User: What is the target, and how does the starting design sit on it?

Target: MPCDESRLLENSGWSSRTRAVAKYLQNLLEDEAVHGHKVLSMDSLLARKTRKEASRMFFETLVLKTRDYIHVEQVKPFDNICVKAGAKLMKSDF

Starting design: MSKTLYHIYLEIIDANGESSSFHYGAAPYTDDPAEKQRKRDALLKELGILLENIGEEEFPPGTSVKVEIIFDNQKFSVDLDKLN

Computed backbone of the complex, before any changes:
Amino acid sequence: MPCDESRLLENSGWSSRTRAVAKYLQNLLEDEAVHGHKVLSMDSLLARKTRKEASRMFFETLVLKTRDYIHVEQVKPFDNICVKAGAKLMKSDF
Amino acid sequence: MSKTLYHIYLEIIDANGESSSFHYGAAPYTDDPAEKQRKRDALLKELGILLENIGEEEFPPGTSVKVEIIFDNQKFSVDLDKLN
């Protein structure tokens, strides 16, 4: 099992949905960083989703925010939420 | 005056534009890092149940569901129907 045990232990109790979203955001933000962009749009993450899918995605991003895997900013109420990689996101294995 | 660690606010707007507002639990401010983390975990558990119930609910056509969260002095507002 080639993985960082400290990273695995930190997220070992996560739901499969939380892990999947963390990996998804890690890949997207890694790809954006290669092209000089460091921000994802919540509008893009939620686009063309049912309310059920959007609520699940939104919840999981908040879980990751509270654990310092991502940073989020919203300038005005109901504006797009900008998502940026936190220090732990790119160093973790999900 | 009141300091709040977190607060969840739900607004449901029907097809006629009539809104119903619901306030879920609030946690008062605390200096204790362990208590802050415990209250965050409680918030996320409560919010997860709320959002799952909203996702499973069959709302009448034209309903809009909006969620606002205050969390550690940050506010986040999302319209769950904005882009679906």

Model: The target is a Rad21/Rec8-like C-terminal domain-containing protein from Pentapetalae. The design, an 84-residue minibinder, lays helix 1 along the target's Ser55, Phe59 and Thr66, while strands 3 and 4 cover the target's Phe58, Val72 and Phe78. Salt bridges link binder acids to the target's Arg17, Arg51, Lys52 and Arg56. All structures and binding outcomes here are computational estimates, and none has been measured.

User: What happens with isoleucine 54 to tyrosine and glutamate 56 to arginine?

Model: The step is predicted to be damaging. In helix 1, binder Ile54 rests against target Arg51, and binder Glu56 pairs with target Lys52. The variant cannot be placed reliably. Arginine may repel this basic patch, though the bulky tyrosine could also contribute.

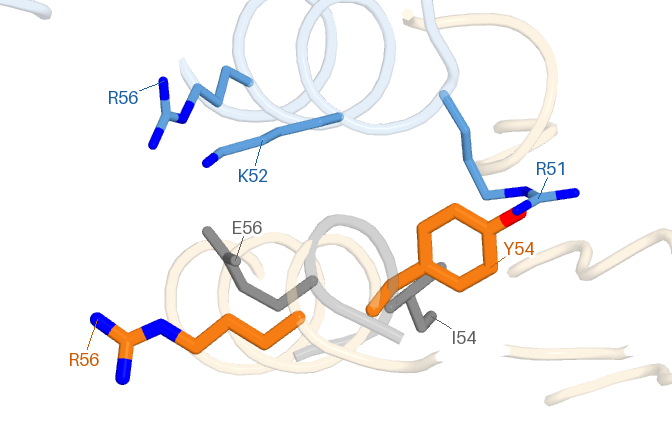
Glutamate 56 to arginine and isoleucine 54 to tyrosine, overlaid on the earlier pose near target Arg51, Lys52 and Arg56, with old side chains gray, new ones orange and target residues blue. The close-ups each come from a single predicted structure, whose polar contacts are dashed; the discussion ignores those that don't recur across predictions.

User: And glycine 48 to alanine with serine 77 to threonine?

Model: Predicted binding is reduced. Binder Gly48 in helix 1 grazes target Phe59, while binder Ser77 in strand 4 makes a backbone hydrogen bond to target Gln74. Each swap adds a methyl group, and either might crowd its site, but the resulting pose is uncertain.

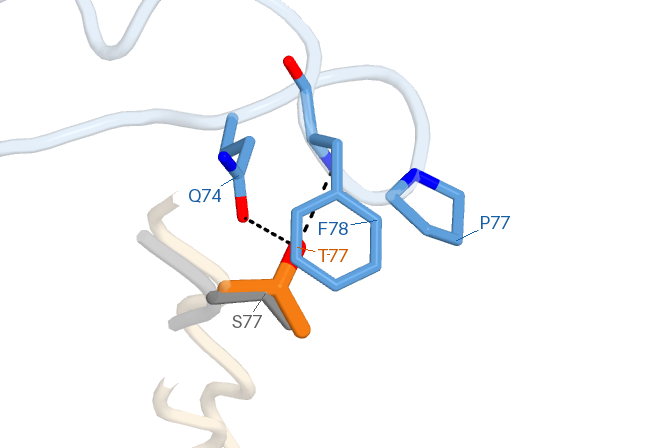
Serine 77 to threonine beside target Gln74, Pro77 and Phe78.

User: What about glutamine 74 to lysine and asparagine 84 to glutamate?

Model: This pair underperforms in silico, with no dependable pose. Binder Gln74 in strand 4 hydrogen-bonds to target Lys65, so lysine would bring like charges together. That may outweigh any attraction between the binder's terminal Glu84 and target Lys49 or Arg51.

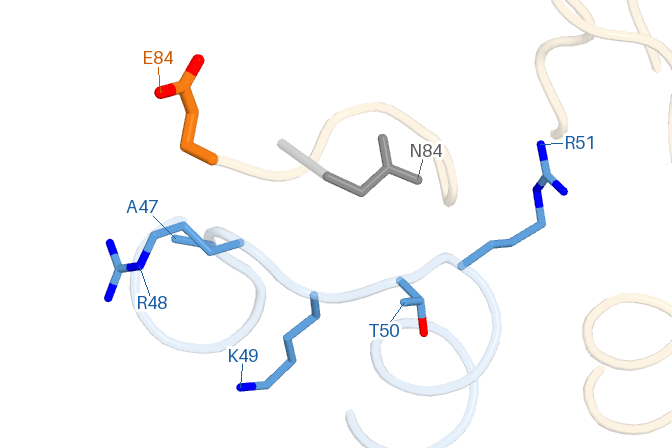
Asparagine 84 to glutamate, overlaid on the earlier pose near target Lys49 and Arg51.

User: How do phenylalanine 76 to tyrosine and valine 78 to isoleucine fare?

Model: They are predicted to be advantageous and enter the current lead. Both strand 4 positions keep their target partners: Lys65 and Val72 for Tyr76, and Phe58 for Ile78. Binder Arg40 gains a hydrogen bond to target Thr66's backbone, and binder Ile69 shifts from target Phe58 to Leu62. Slightly larger side chains may fit this greasy surface better, though neither swap can be credited alone.

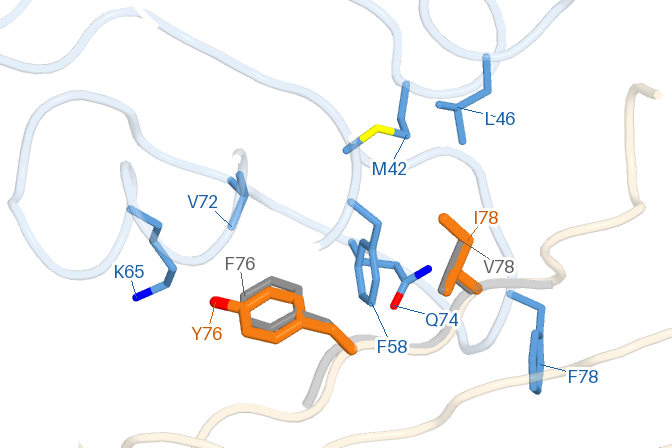
Phenylalanine 76 to tyrosine and valine 78 to isoleucine near target Phe58, Lys65 and Val72.

User: What does serine 77 to proline do?

Model: Predicted binding is sharply reduced, and the placement becomes doubtful. Proline lacks an amide hydrogen and suits strands poorly, so it probably disrupts strand 4's backbone bond to target Gln74 and its fit against target Pro77 and Phe78.

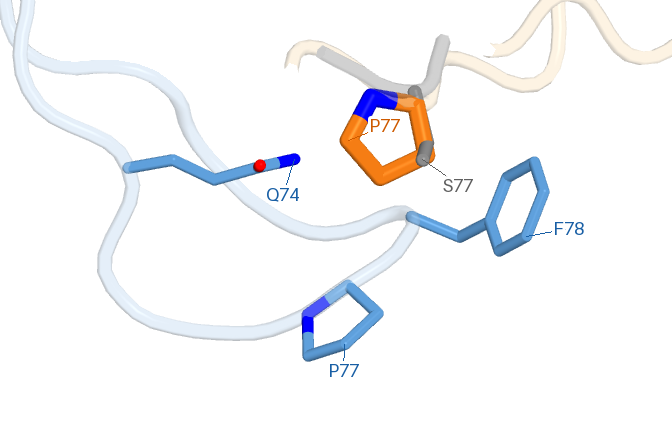
Serine 77 to proline beside target Gln74, Pro77 and Phe78.

User: And threonine 63 to valine with isoleucine 78 to lysine?

Model: The step is predicted to be severely damaging. Binder Thr63, in a loop, only brushes target Arg51, whereas binder Ile78 lies against target Phe58. No clear pose emerges, but a charge forced onto that nonpolar surface is the likelier cause.

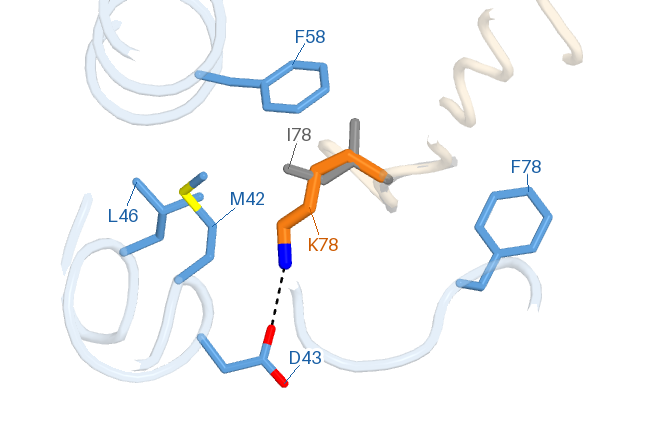
Isoleucine 78 to lysine near target Leu46, Phe58 and Phe78.

User: What about threonine 63 to isoleucine with isoleucine 78 to phenylalanine?

Model: This variant underperforms badly in silico and has no trustworthy placement. Phenylalanine is nonpolar, but its ring may not fit beside target Phe58. Both this step and the previous one also remove binder Thr63's hydroxyl, so that loss could matter too.

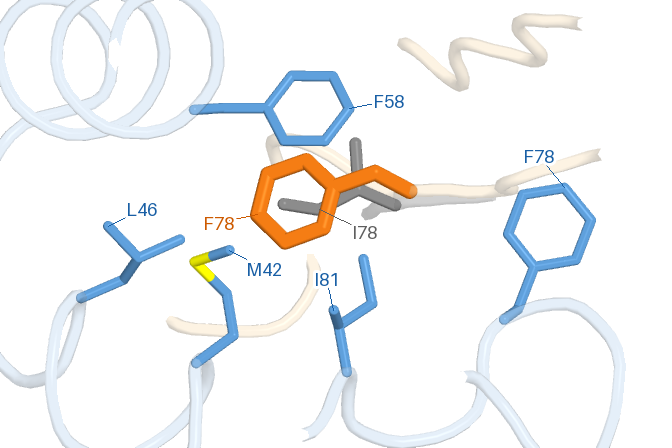
Isoleucine 78 to phenylalanine near target Leu46, Phe58 and Phe78.

User: How about leucine 47 to glutamate and glutamate 57 to leucine?

Model: The pair is predicted to be tolerated, leaving the current lead in place. Binder position 47 in helix 1 loses its contact with target Phe59, while the loop's Leu57 moves from the fringe of target Arg51 onto target Phe59, Glu60 and Val63. The pose differs, so this says little about glutamate's fit in the original arrangement.

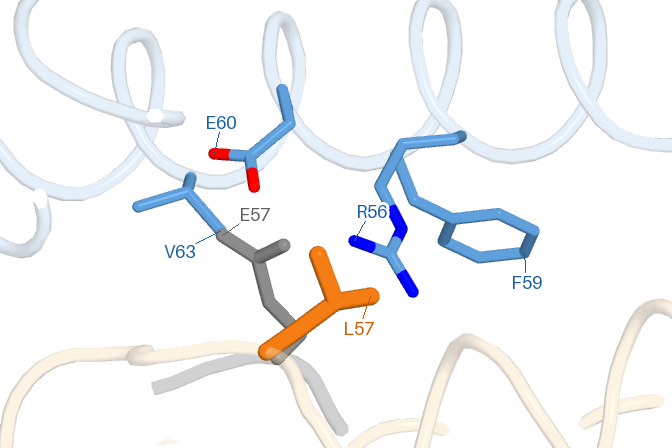
Glutamate 57 to leucine near target Phe59, Glu60 and Val63, with the old binder overlaid on the new pose.

User: What comes of phenylalanine 71 to leucine?

Model: Predicted binding is improved, and the swap carries forward. This strand 3 position touches target Thr66 before and after, while binder Leu51 loses its backbone hydrogen bond to target Ser55. The contacts do not explain the gain.

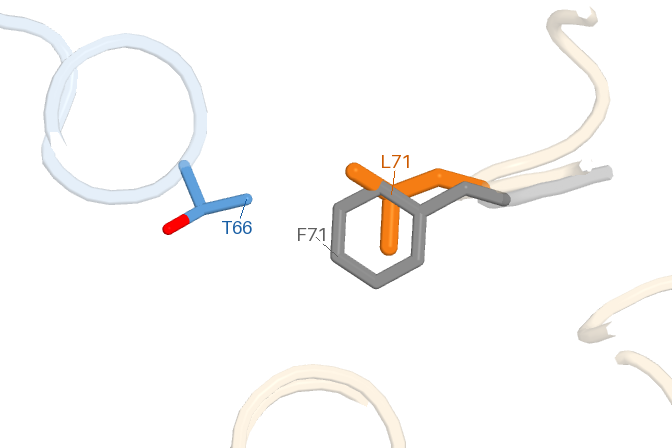
Phenylalanine 71 to leucine beside target Thr66.

User: And leucine 47 to lysine with tyrosine 76 to arginine?

Model: Predicted binding is greatly reduced, with the pose unresolved. Binder Leu47 covers target Phe59, and binder Tyr76 spans target Phe58, Leu62, Lys65 and Val72. Both swaps put positive charge on largely nonpolar surfaces, and the arginine may also repel target Lys65.

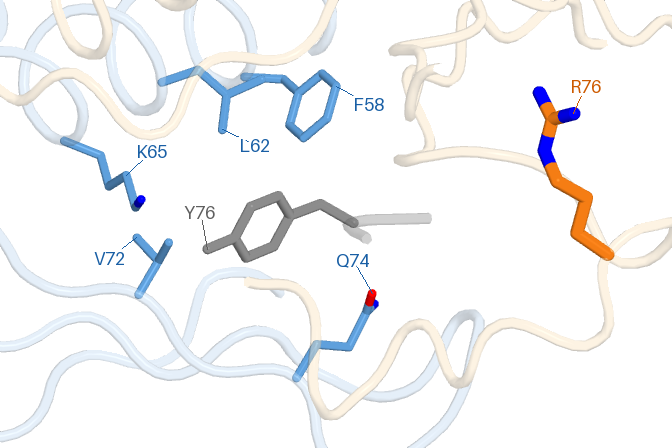
Tyrosine 76 to arginine, overlaid on the earlier pose near target Phe58, Leu62, Lys65 and Val72.

User: What about glycine 55 to alanine and valine 67 to serine?

Model: They are predicted to be highly damaging, and no convincing complex forms. Binder Gly55 in helix 1 skims target Lys52, and binder Val67 in strand 3 skims target Phe58 and Phe78. Such light contacts explain little; alanine might crowd the helix end, or serine might weaken the binder's core.

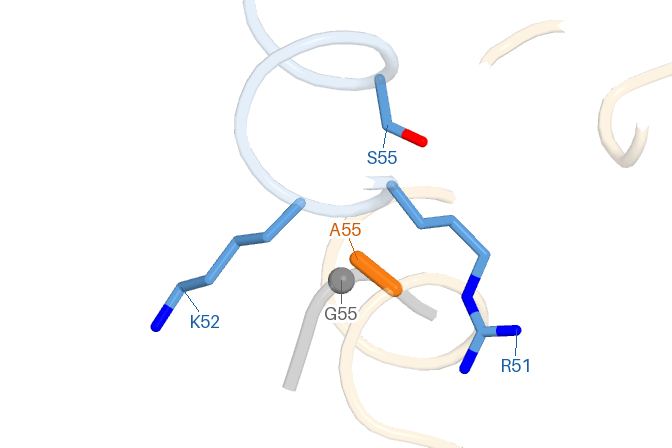
Glycine 55 to alanine near target Arg51, Lys52 and Ser55.

User: How do serine 64 to isoleucine and leucine 80 to phenylalanine fare?

Model: The pair outperforms the current lead in silico and is kept. In the binder's final loop, Phe80 retains leucine's contacts with target Arg51 and Ala54 and extends to target Ser55 and Phe58. Binder Ser77 gains hydrogen bonds to target Gln74 and Phe78's backbone, and binder Leu51 regains its bond to target Ser55, though binder Leu44 leaves target Phe59 and Val63. The ring plausibly fills space, but binder Ile64, which makes no lasting target contact, could help by stabilizing strand 3.

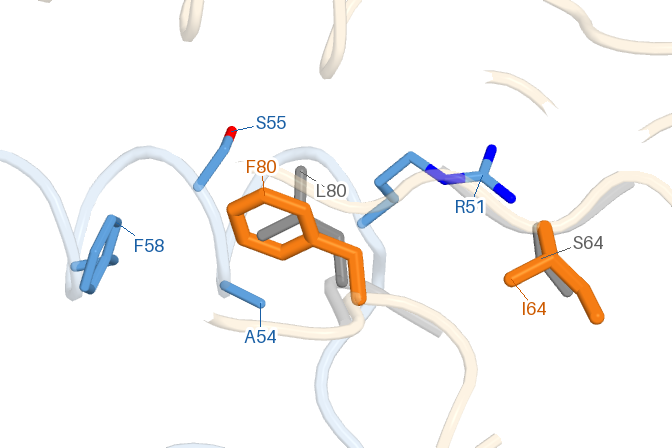
Leucine 80 to phenylalanine and serine 64 to isoleucine, with target Arg51, Ala54, Ser55 and Phe58.

User: And glycine 48 to glutamate?

Model: The swap is predicted to be damaging. Binder Glu48 leans on target Phe59 and pairs with target Arg17, but binder Glu52 loses that same arginine, and binder Ser77 loses its recently gained hydrogen bonds. Together with the alanine variant, this suggests a side chain here disturbs the fit.

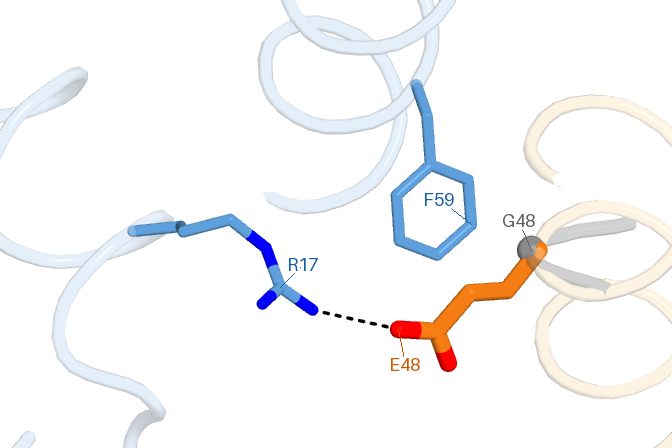
Glycine 48 to glutamate beside target Arg17 and Phe59.

User: What does isoleucine 69 to valine do?

Model: It is predicted to be advantageous and joins the current lead. In strand 3, binder Val69 keeps target Leu62 and adds target Phe58. Binder Tyr76 also reaches that ring, while binder Phe80 lets go of it. A smaller side chain may let the strands settle closer.

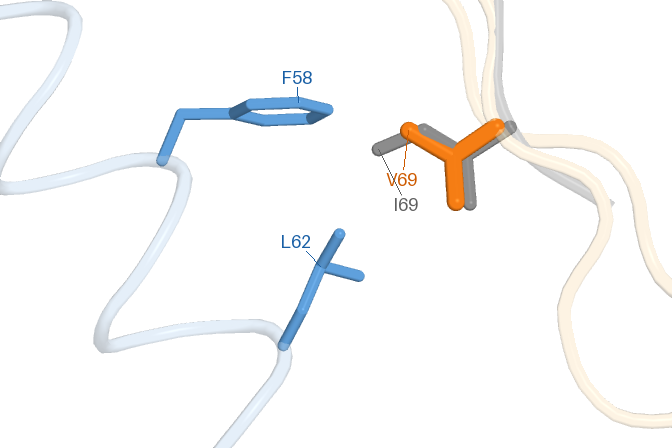
Isoleucine 69 to valine beside target Phe58 and Leu62.

User: What about glutamate 52 to lysine and aspartate 79 to serine?

Model: Predicted binding is reduced. Binder position 52 in helix 1 loses its salt bridges to target Arg17 and Arg56. Binder Glu56 also parts from target Lys52, and binder Lys82 loses its bridge to target Asp43. Strand 4's position 79 just grazes target Phe78 either way, making charge reversal the likelier cause.

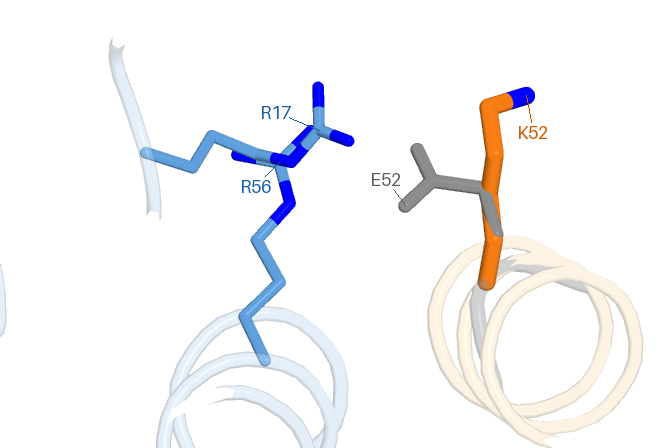
Glutamate 52 to lysine near target Arg17 and Arg56.

User: And valine 65 to isoleucine?

Model: Predicted binding is essentially unchanged, so valine stays. Either side chain in strand 3 rests against target Arg51, but with isoleucine, binder Phe59 loses that contact. The extra bulk may simply displace a neighbor.

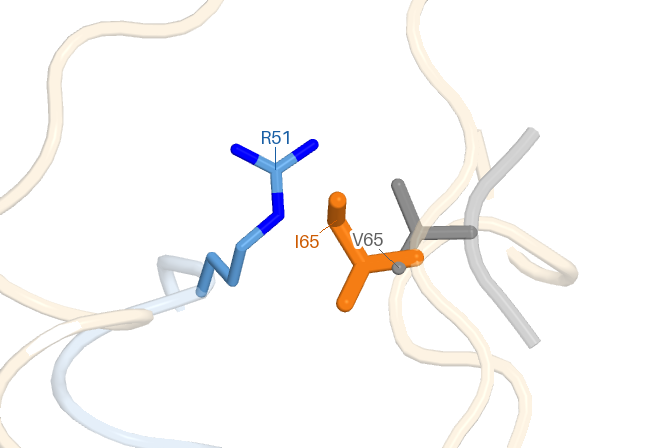
Valine 65 to isoleucine beside target Arg51.

User: Which design comes out best?

Model: The current lead, carrying Ile64, Val69, Leu71, Tyr76, Ile78 and Phe80, far outperforms the start in silico and has a confidently modelled interface.

Final design: MSKTLYHIYLEIIDANGESSSFHYGAAPYTDDPAEKQRKRDALLKELGILLENIGEEEFPPGTIVKVEVILDNQKYSIDFDKLN

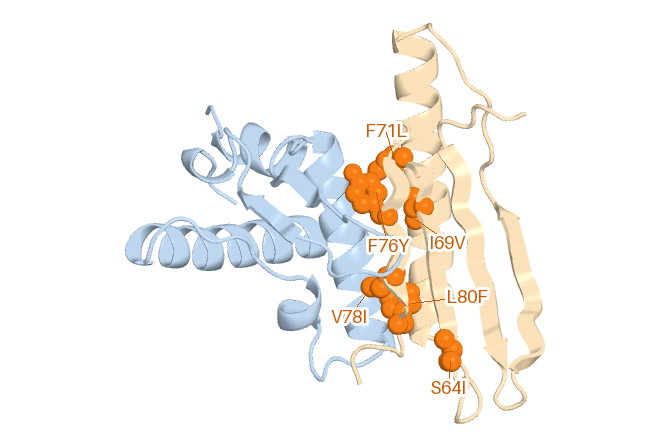
The final complex, with the target pale blue, the binder pale orange and changed side chains as orange spheres.

User: What does this target want from a binder?

Model: The predictions favor well-sized nonpolar cover for the target's Phe58, Phe59 and Leu62, supplied by binder Leu47, Leu51, Val69, Tyr76 and Ile78. They also favor binder Leu71 beside target Thr66, and binder Phe80 against target Arg51, Ala54 and Ser55.

Around that core, the modelled interface uses binder acids at 52, 56 and 81 to meet the target's Arg17, Lys52, Arg56 and Arg51, and binder Lys82 to meet target Asp43. Binder Ser77 ties strand 4 to target Gln74 and Phe78.

The predictions argue against proline at binder position 77 and glutamate at 48. Less certainly, since these swaps come in pairs, they disfavor alanine at 48 or 55, serine at 67, a ring at 78, and positive charge facing the target's basic residues or its nonpolar core.